The target is 7,8-dihydroneopterin aldolase: MDTMTLNGMKFYGYHGVFAEENKLGQQFWVDLVLRMDLEKAAQSDDLNESINYAELHALTKKIVEGPPCKLIEALAGRIASSLLQTYTGIHELTVRVTKPNPPFDIHFDGVVVELRRKRDEHGQIVPV

The starting nanobody, numbered sequentially rather than by an antibody scheme: QVQLVESGGGMVQPGGSLRLSCAASGFTFSSYDMAWVRRAPGKGPEWVSTILHDSILTYYADSVKGRFTISRDNAKNTLYLQMNSLKPEDTALYYCARNLGYYSLTSMKGLDYWGQGTQVTVSS

Every structure and binding effect described here is computed, not measured.

## Candidate 1

The starting nanobody is our first template. Its Leu57 rests against target Ala58, Leu59 and Lys62, while its Gly101 grazes target Thr86, Tyr87 and Thr88. What's the verdict on p.Leu57Gln with p.Gly101Phe?

Unfavourable, with weaker predicted binding, so the template stays. No reliable pose emerges, leaving lost hydrophobic contact and crowding as guesses.

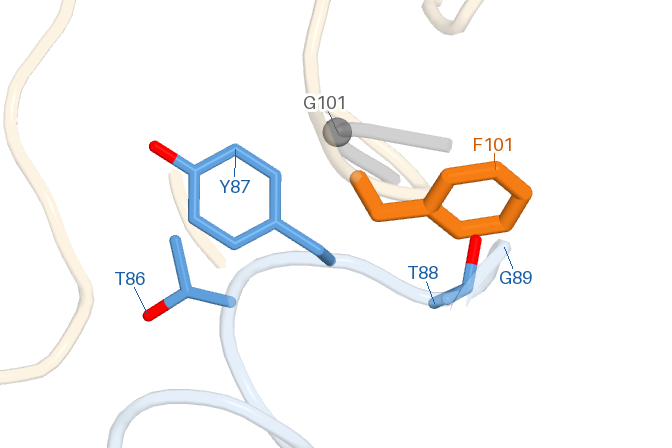
Mutation p.Gly101Phe overlaid on the template's pose near target Thr86 to Gly89, with the old side chain gray, the new orange and the target's residues blue. Only one of the repeated predictions is pictured each time, with dashes for its possible hydrogen bonds; the text goes by what most predictions agree on, which may be fewer bonds.

## Candidate 2

Binder Ile56 touches target Leu59 and Lys62, and binder Lys109 forms a salt bridge with target Glu49. Say we introduce p.Ile56Leu and p.Lys109Val: gain, loss or no real change?

A predicted loss. The binder's placement is uncertain, but valine cannot form a salt bridge, which may matter.

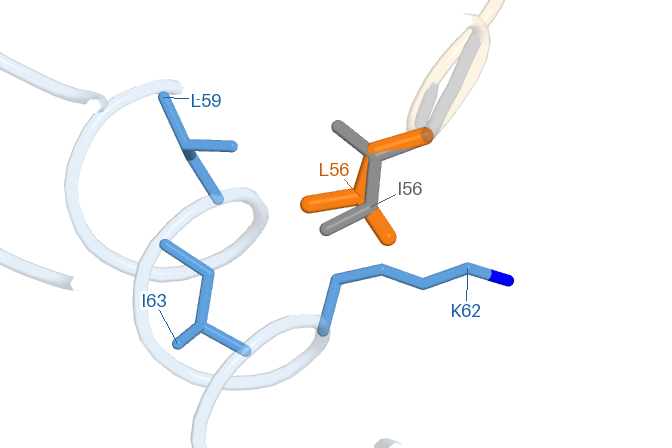
Mutation p.Ile56Leu overlaid on the template's pose, beside target Leu59, Lys62 and Ile63.

## Candidate 3

Mutation p.Leu57Tyr replaces the leucine against target Ala58, Leu59 and Lys62. Alongside it, p.Tyr103Met replaces a ring that contacts target Met36, Glu49, Ser50, Ile51 and Gly89 and hydrogen-bonds to the Asp37 backbone. Better, worse or a tie?

Worse, by prediction. Without a trustworthy structure, the contacts cannot say why.

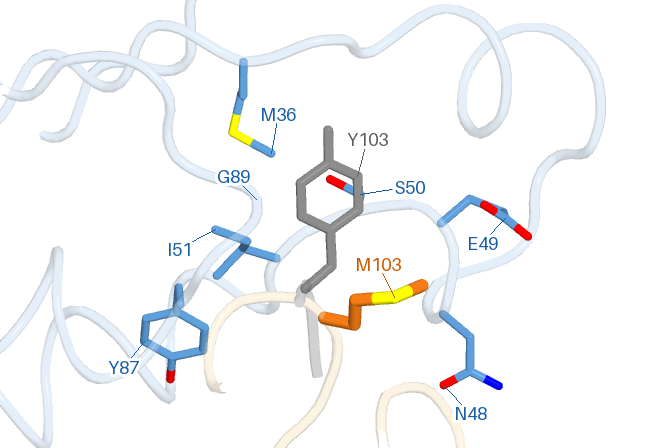
Mutation p.Tyr103Met overlaid on the template's pose, near target Met36, Glu49 and Ser50.

## Candidate 4

Binder Ile56 lies against target Leu59 and Lys62, and binder Leu105 against target Thr86 and Tyr87. How do p.Ile56Glu and p.Leu105His fare?

Unfavourably: computed binding weakens. The pose is unresolved, though polar replacements plausibly suit these hydrophobic contacts poorly.

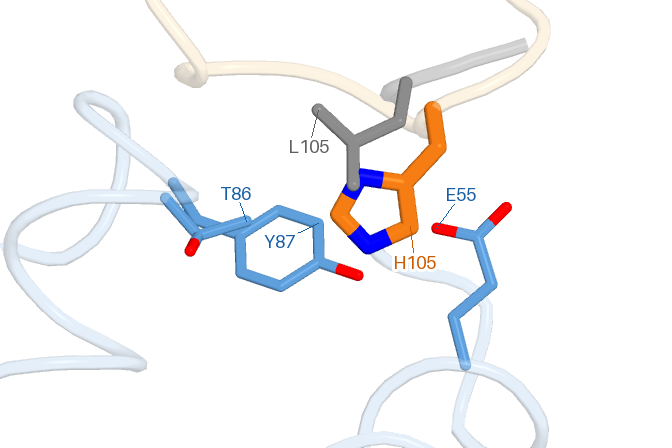
Mutation p.Leu105His overlaid on the template's pose, near target Glu55, Thr86 and Tyr87.

## Candidate 5

Binder His53 hydrogen-bonds to target Gln85. Binder Tyr102 leans on target Thr88 and Gly89, pairing backbones with the latter. Suppose we make p.His53Ile and p.Tyr102Thr: does binding gain, lose or hold?

It is predicted to lose, and no dependable arrangement appears. Losing histidine's hydrogen bond or tyrosine's broad surface could be responsible.

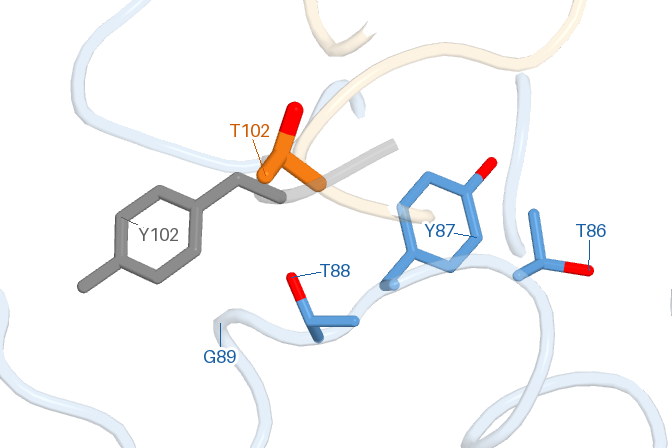
Mutation p.Tyr102Thr beside target Thr86 to Gly89.

## Candidate 6

Here p.Tyr102Ala removes the ring beside target Thr88 and Gly89, and p.Ser107Asn alters a slight contact with target Asn48. Which tag fits: better, worse or tie?

Worse in the model, with no settled pose. Both candidates lacking binder Tyr102 suffer, hinting that its ring helps, but neither isolates it.

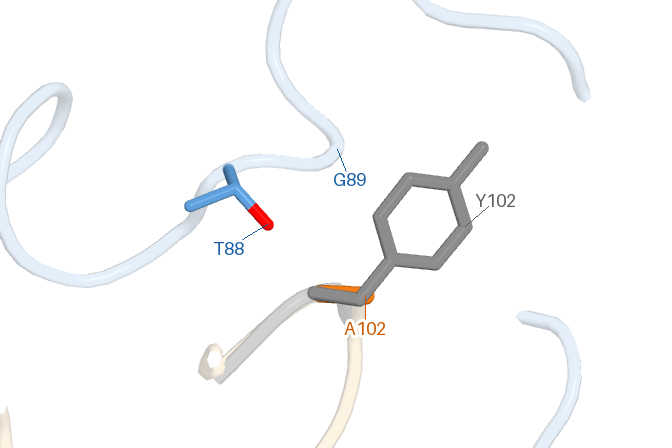
Mutation p.Tyr102Ala beside target Thr88 and Gly89.

## Candidate 7

The template is still the starting nanobody, whose Tyr59 has no steady contact and whose Thr106 only brushes target Glu55. What's the verdict on p.Tyr59Asn with p.Thr106Gln?

Favourable: predicted binding improves, and this becomes the template. Binder Gln106 hydrogen-bonds to target Glu55 through both backbone and side chain, while binder Asn59 hardly reaches it. Binder Ser104 and the Leu105 backbone also bond to that glutamate, and binder Tyr103 pairs backbones with target Asn52, although binder Leu100 loses its bond to target Thr88. Glutamine's longer reach may help gather the CDR3 loop around the carboxylate, but the mutations are not tested apart.

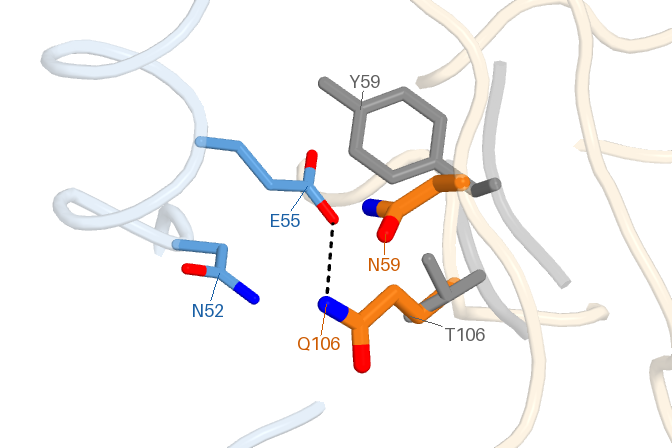
Mutations p.Thr106Gln and p.Tyr59Asn near target Asn52 and Glu55.

## Candidate 8

Binder His53 now rests on target Gln85, and binder Ser104 hydrogen-bonds to target Glu55. Say we engineer in p.His53Tyr and p.Ser104Asn: gain, loss or no real change?

A large predicted loss, without a credible pose. Asparagine may fit the bonding network around the glutamate less well than the smaller serine.

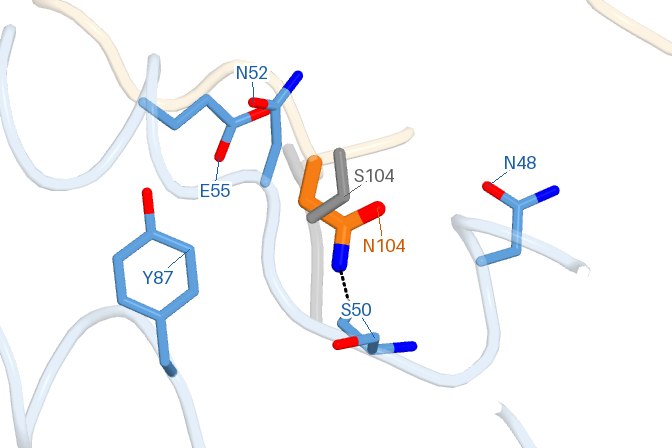
Mutation p.Ser104Asn near target Asn52, Glu55 and Tyr87.

## Candidate 9

This time p.His53Tyr, facing target Gln85, comes with p.Asp33Ser, at a CDR1 position that skims target Thr86. Would you call it better, worse or a tie?

Better, as computed, and both mutations join the template. The new residues keep the same partners, while the backbone of binder Leu100 gains hydrogen bonds to target Thr88, so the benefit may be indirect. Since binder Tyr53 is tolerated here, p.Ser104Asn looks the likelier culprit in candidate 8.

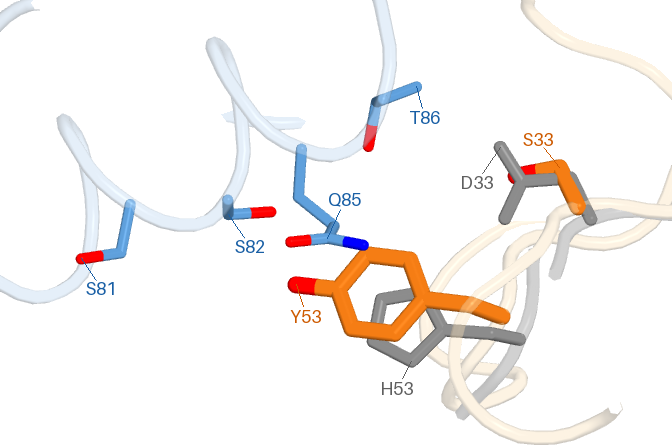
Mutations p.His53Tyr and p.Asp33Ser near target Gln85 and Thr86.

## Candidate 10

Binder Tyr103 nestles against target Met36, Glu49 and Ser50, and binder Lys109 pairs with that same glutamate. What should we expect from p.Tyr103Ala with p.Lys109Glu?

Much weaker predicted binding. Binder Ala103 keeps the backbone bond to target Asn52 but loses the ring's packing, and binder Glu109 brings negative charge close to target Glu49. Binder Leu100 also stops pairing backbones with target Thr88. Lost packing and repulsion probably both contribute.

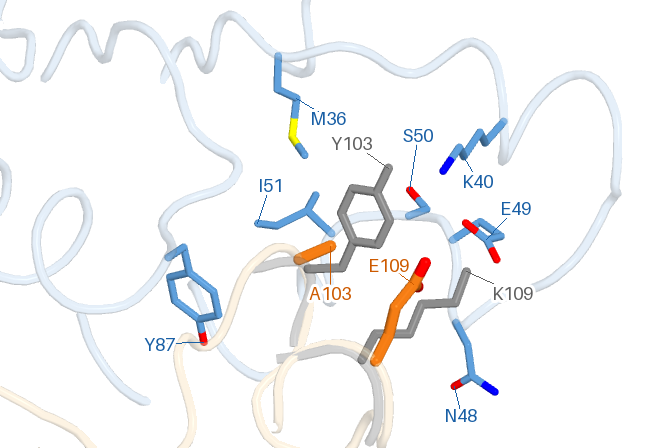
Mutations p.Tyr103Ala and p.Lys109Glu near target Met36, Glu49 and Ser50.

## Candidate 11

Binder Tyr53 lies on target Gln85, and binder Ile56 now meets target Lys62 and Ile63. With p.Tyr53Leu and p.Ile56Leu, does binding gain, lose or hold?

It loses in the prediction. Binder Leu56 shifts to target Leu59 and Lys62, while binder Leu53 scarcely reaches target Gln85, which also loses a hydrogen bond from the backbone of binder Ser31. The looser hold on that glutamine is a plausible cause.

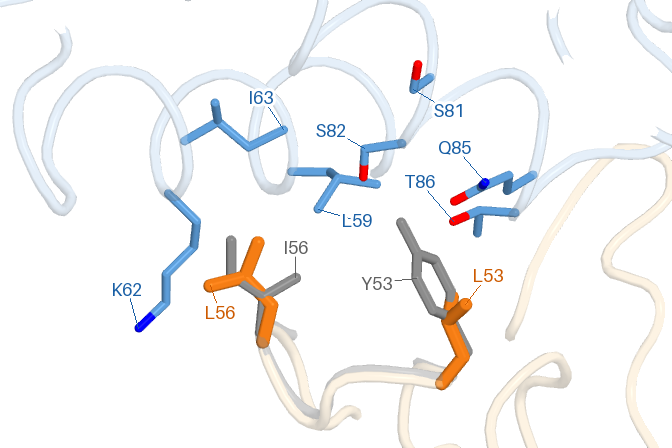
Mutations p.Ile56Leu and p.Tyr53Leu near target Leu59, Lys62 and Gln85.

## Candidate 12

Binder Gly101 sits lightly by target Thr86 and Tyr87, and binder Tyr103 covers target Met36, Glu49 and Ser50. Is p.Gly101Trp with p.Tyr103Val better, worse or a tie?

Far worse, by computation, and the binder cannot be placed reliably. Tryptophan may crowd a loop that needs glycine's flexibility, and valine may be too short to replace the ring.

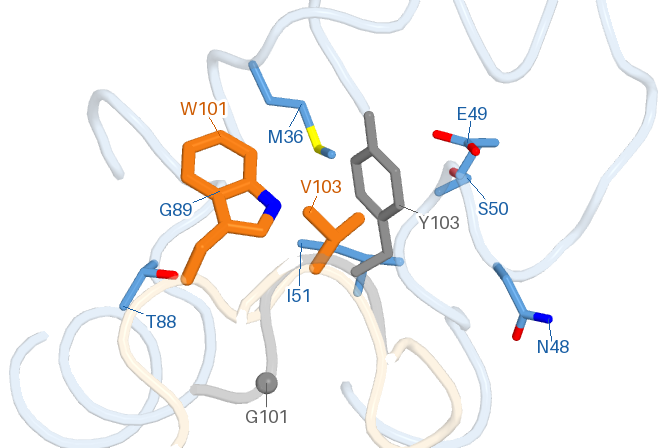
Mutations p.Tyr103Val and p.Gly101Trp near target Met36, Glu49 and Thr88.

## Candidate 13

Mutation p.Tyr53His restores histidine beside target Gln85, while p.Tyr103Trp enlarges the ring against target Met36, Glu49 and Ser50. What's the verdict?

Unfavourable, with weaker modelled binding. Yet binder His53 hydrogen-bonds to target Gln85, and binder Trp103 adds target Ile51 and Gly89 to its partners. The contacts do not explain this result, a reminder that touching more need not help.

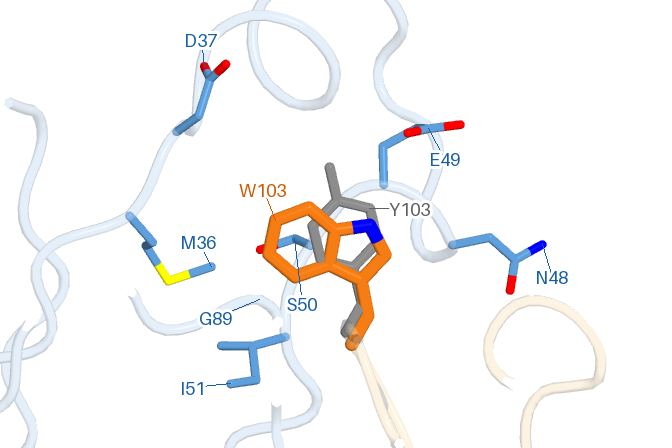
Mutation p.Tyr103Trp near target Met36, Glu49, Ile51 and Gly89.

## Candidate 14

Binder Ile56 contacts target Lys62 and Ile63, while binder Asn59 has no lasting partner. Say we combine p.Ile56Leu with p.Asn59Tyr: gain, loss or no real change?

A predicted gain, making this the template. Binder Leu56 settles on target Leu59 and Lys62, and the restored binder Tyr59 now lies against target Glu55. Either could help; the tyrosine may benefit from the network formed around that glutamate since the start. In hindsight, p.Thr106Gln looks the likelier contributor in candidate 7.

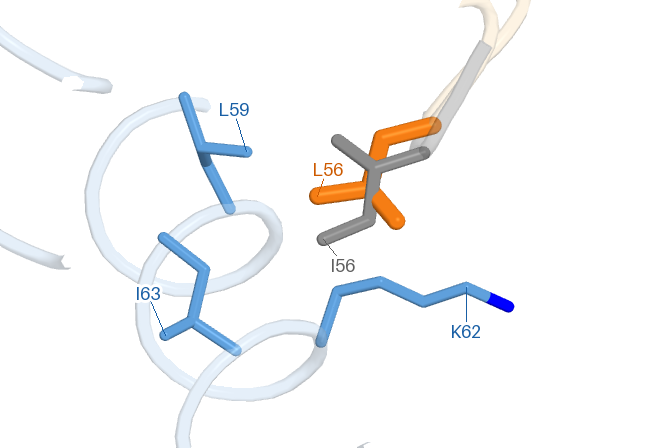
Mutation p.Ile56Leu beside target Leu59, Lys62 and Ile63.

## Candidate 15

Binder Tyr103 touches target Met36 and Glu49 to Ile51, and binder Leu105 touches target Thr86 and Tyr87. How would you tag p.Tyr103Trp with p.Leu105Phe: better, worse or tie?

Far worse in the prediction. Both positions keep their contacts, and binder Phe105 adds packing against target Glu55. However, binder Leu57 leaves target Ala58 and binder Tyr59 leaves the glutamate, suggesting that the extra bulk nudges CDR2 away from this helix.

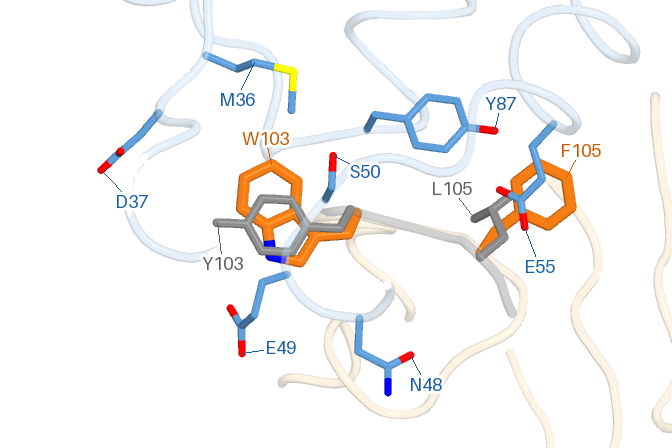
Mutations p.Tyr103Trp and p.Leu105Phe near target Met36, Glu55 and Tyr87.

## Candidate 16

Binder Leu100 holds target Thr88 through packing and backbone hydrogen bonds, and binder Lys109 bridges to target Glu49. How do p.Leu100His and p.Lys109Asn fare?

Very unfavourably, with much weaker computed binding. Binder His100 and Tyr102 both touch target Thr88, but the backbone bonds to it disappear. Binder Asn109 trades the salt bridge for a hydrogen bond to the backbone of target Asn48. The new contacts apparently cannot compensate.

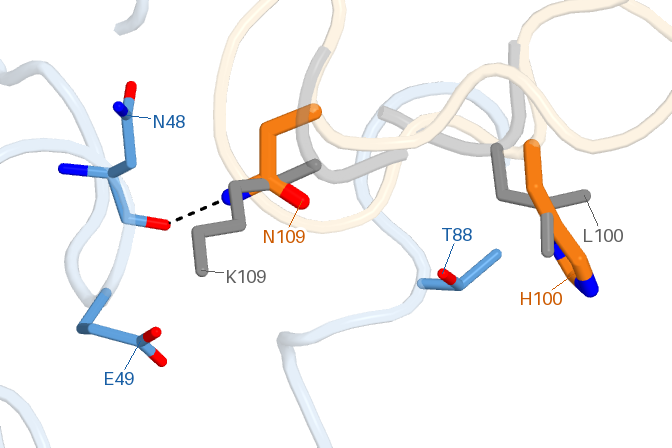
Mutations p.Leu100His and p.Lys109Asn near target Asn48, Glu49 and Thr88.

## Candidate 17

Binder Leu56 rests on target Leu59 and Lys62, and binder Leu100 grips target Thr88. Suppose we make p.Leu56Ile and p.Leu100Gly: gain, loss or no real change?

A large predicted loss. Binder Ile56 keeps the same partners, but binder Gly100 nearly loses touch with target Thr88. Backbone bonds from binder Tyr102, Tyr103 and Gln106 vanish too, although binder Leu105 gains packing against target Glu55. Glycine may loosen the whole loop.

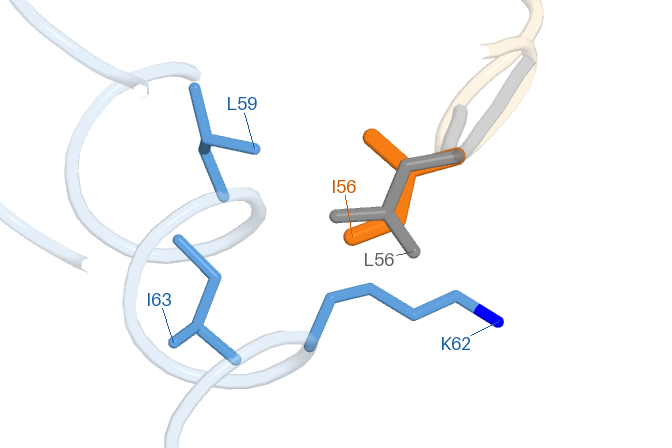
Mutation p.Leu56Ile beside target Leu59, Lys62 and Ile63.

## What the target wants

The best design is candidate 14, predicted to bind far better than the start. It carries p.Asp33Ser, p.His53Tyr, p.Ile56Leu and p.Thr106Gln: QVQLVESGGGMVQPGGSLRLSCAASGFTFSSYSMAWVRRAPGKGPEWVSTILYDSLLTYYADSVKGRFTISRDNAKNTLYLQMNSLKPEDTALYYCARNLGYYSLQSMKGLDYWGQGTQVTVSS

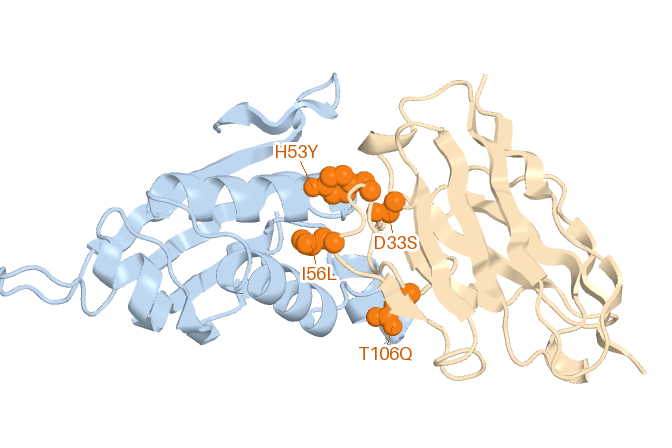
The final complex, with the target pale blue, the binder pale orange and side chains that differ from the start as orange spheres.

The predictions favour a CDR3 held by hydrogen bonds. Binder Leu100, Tyr102 and Tyr103 pair backbones with target Thr88, Gly89 and Asn52, respectively, while the binder's small Ser104, Leu105 backbone and longer Gln106 converge on target Glu55. They also favour tyrosine at binder position 103 against target Met36, leucine at 105 against target Thr86 and Tyr87, and a positive charge at 109 facing target Glu49.

In CDR2, they favour leucines at 52, 56 and 57 around target Leu59, with tyrosines at 53 and 59 against target Gln85 and Glu55.

Because the mutations come in pairs, each preference is an inference. With that caution, the predictions argue against polar replacements for the binder's hydrophobic contacts, extra bulk at 101, 104 or 105, shrinking Tyr102, replacing Leu100 or Tyr103, and removing or reversing the charge at 109.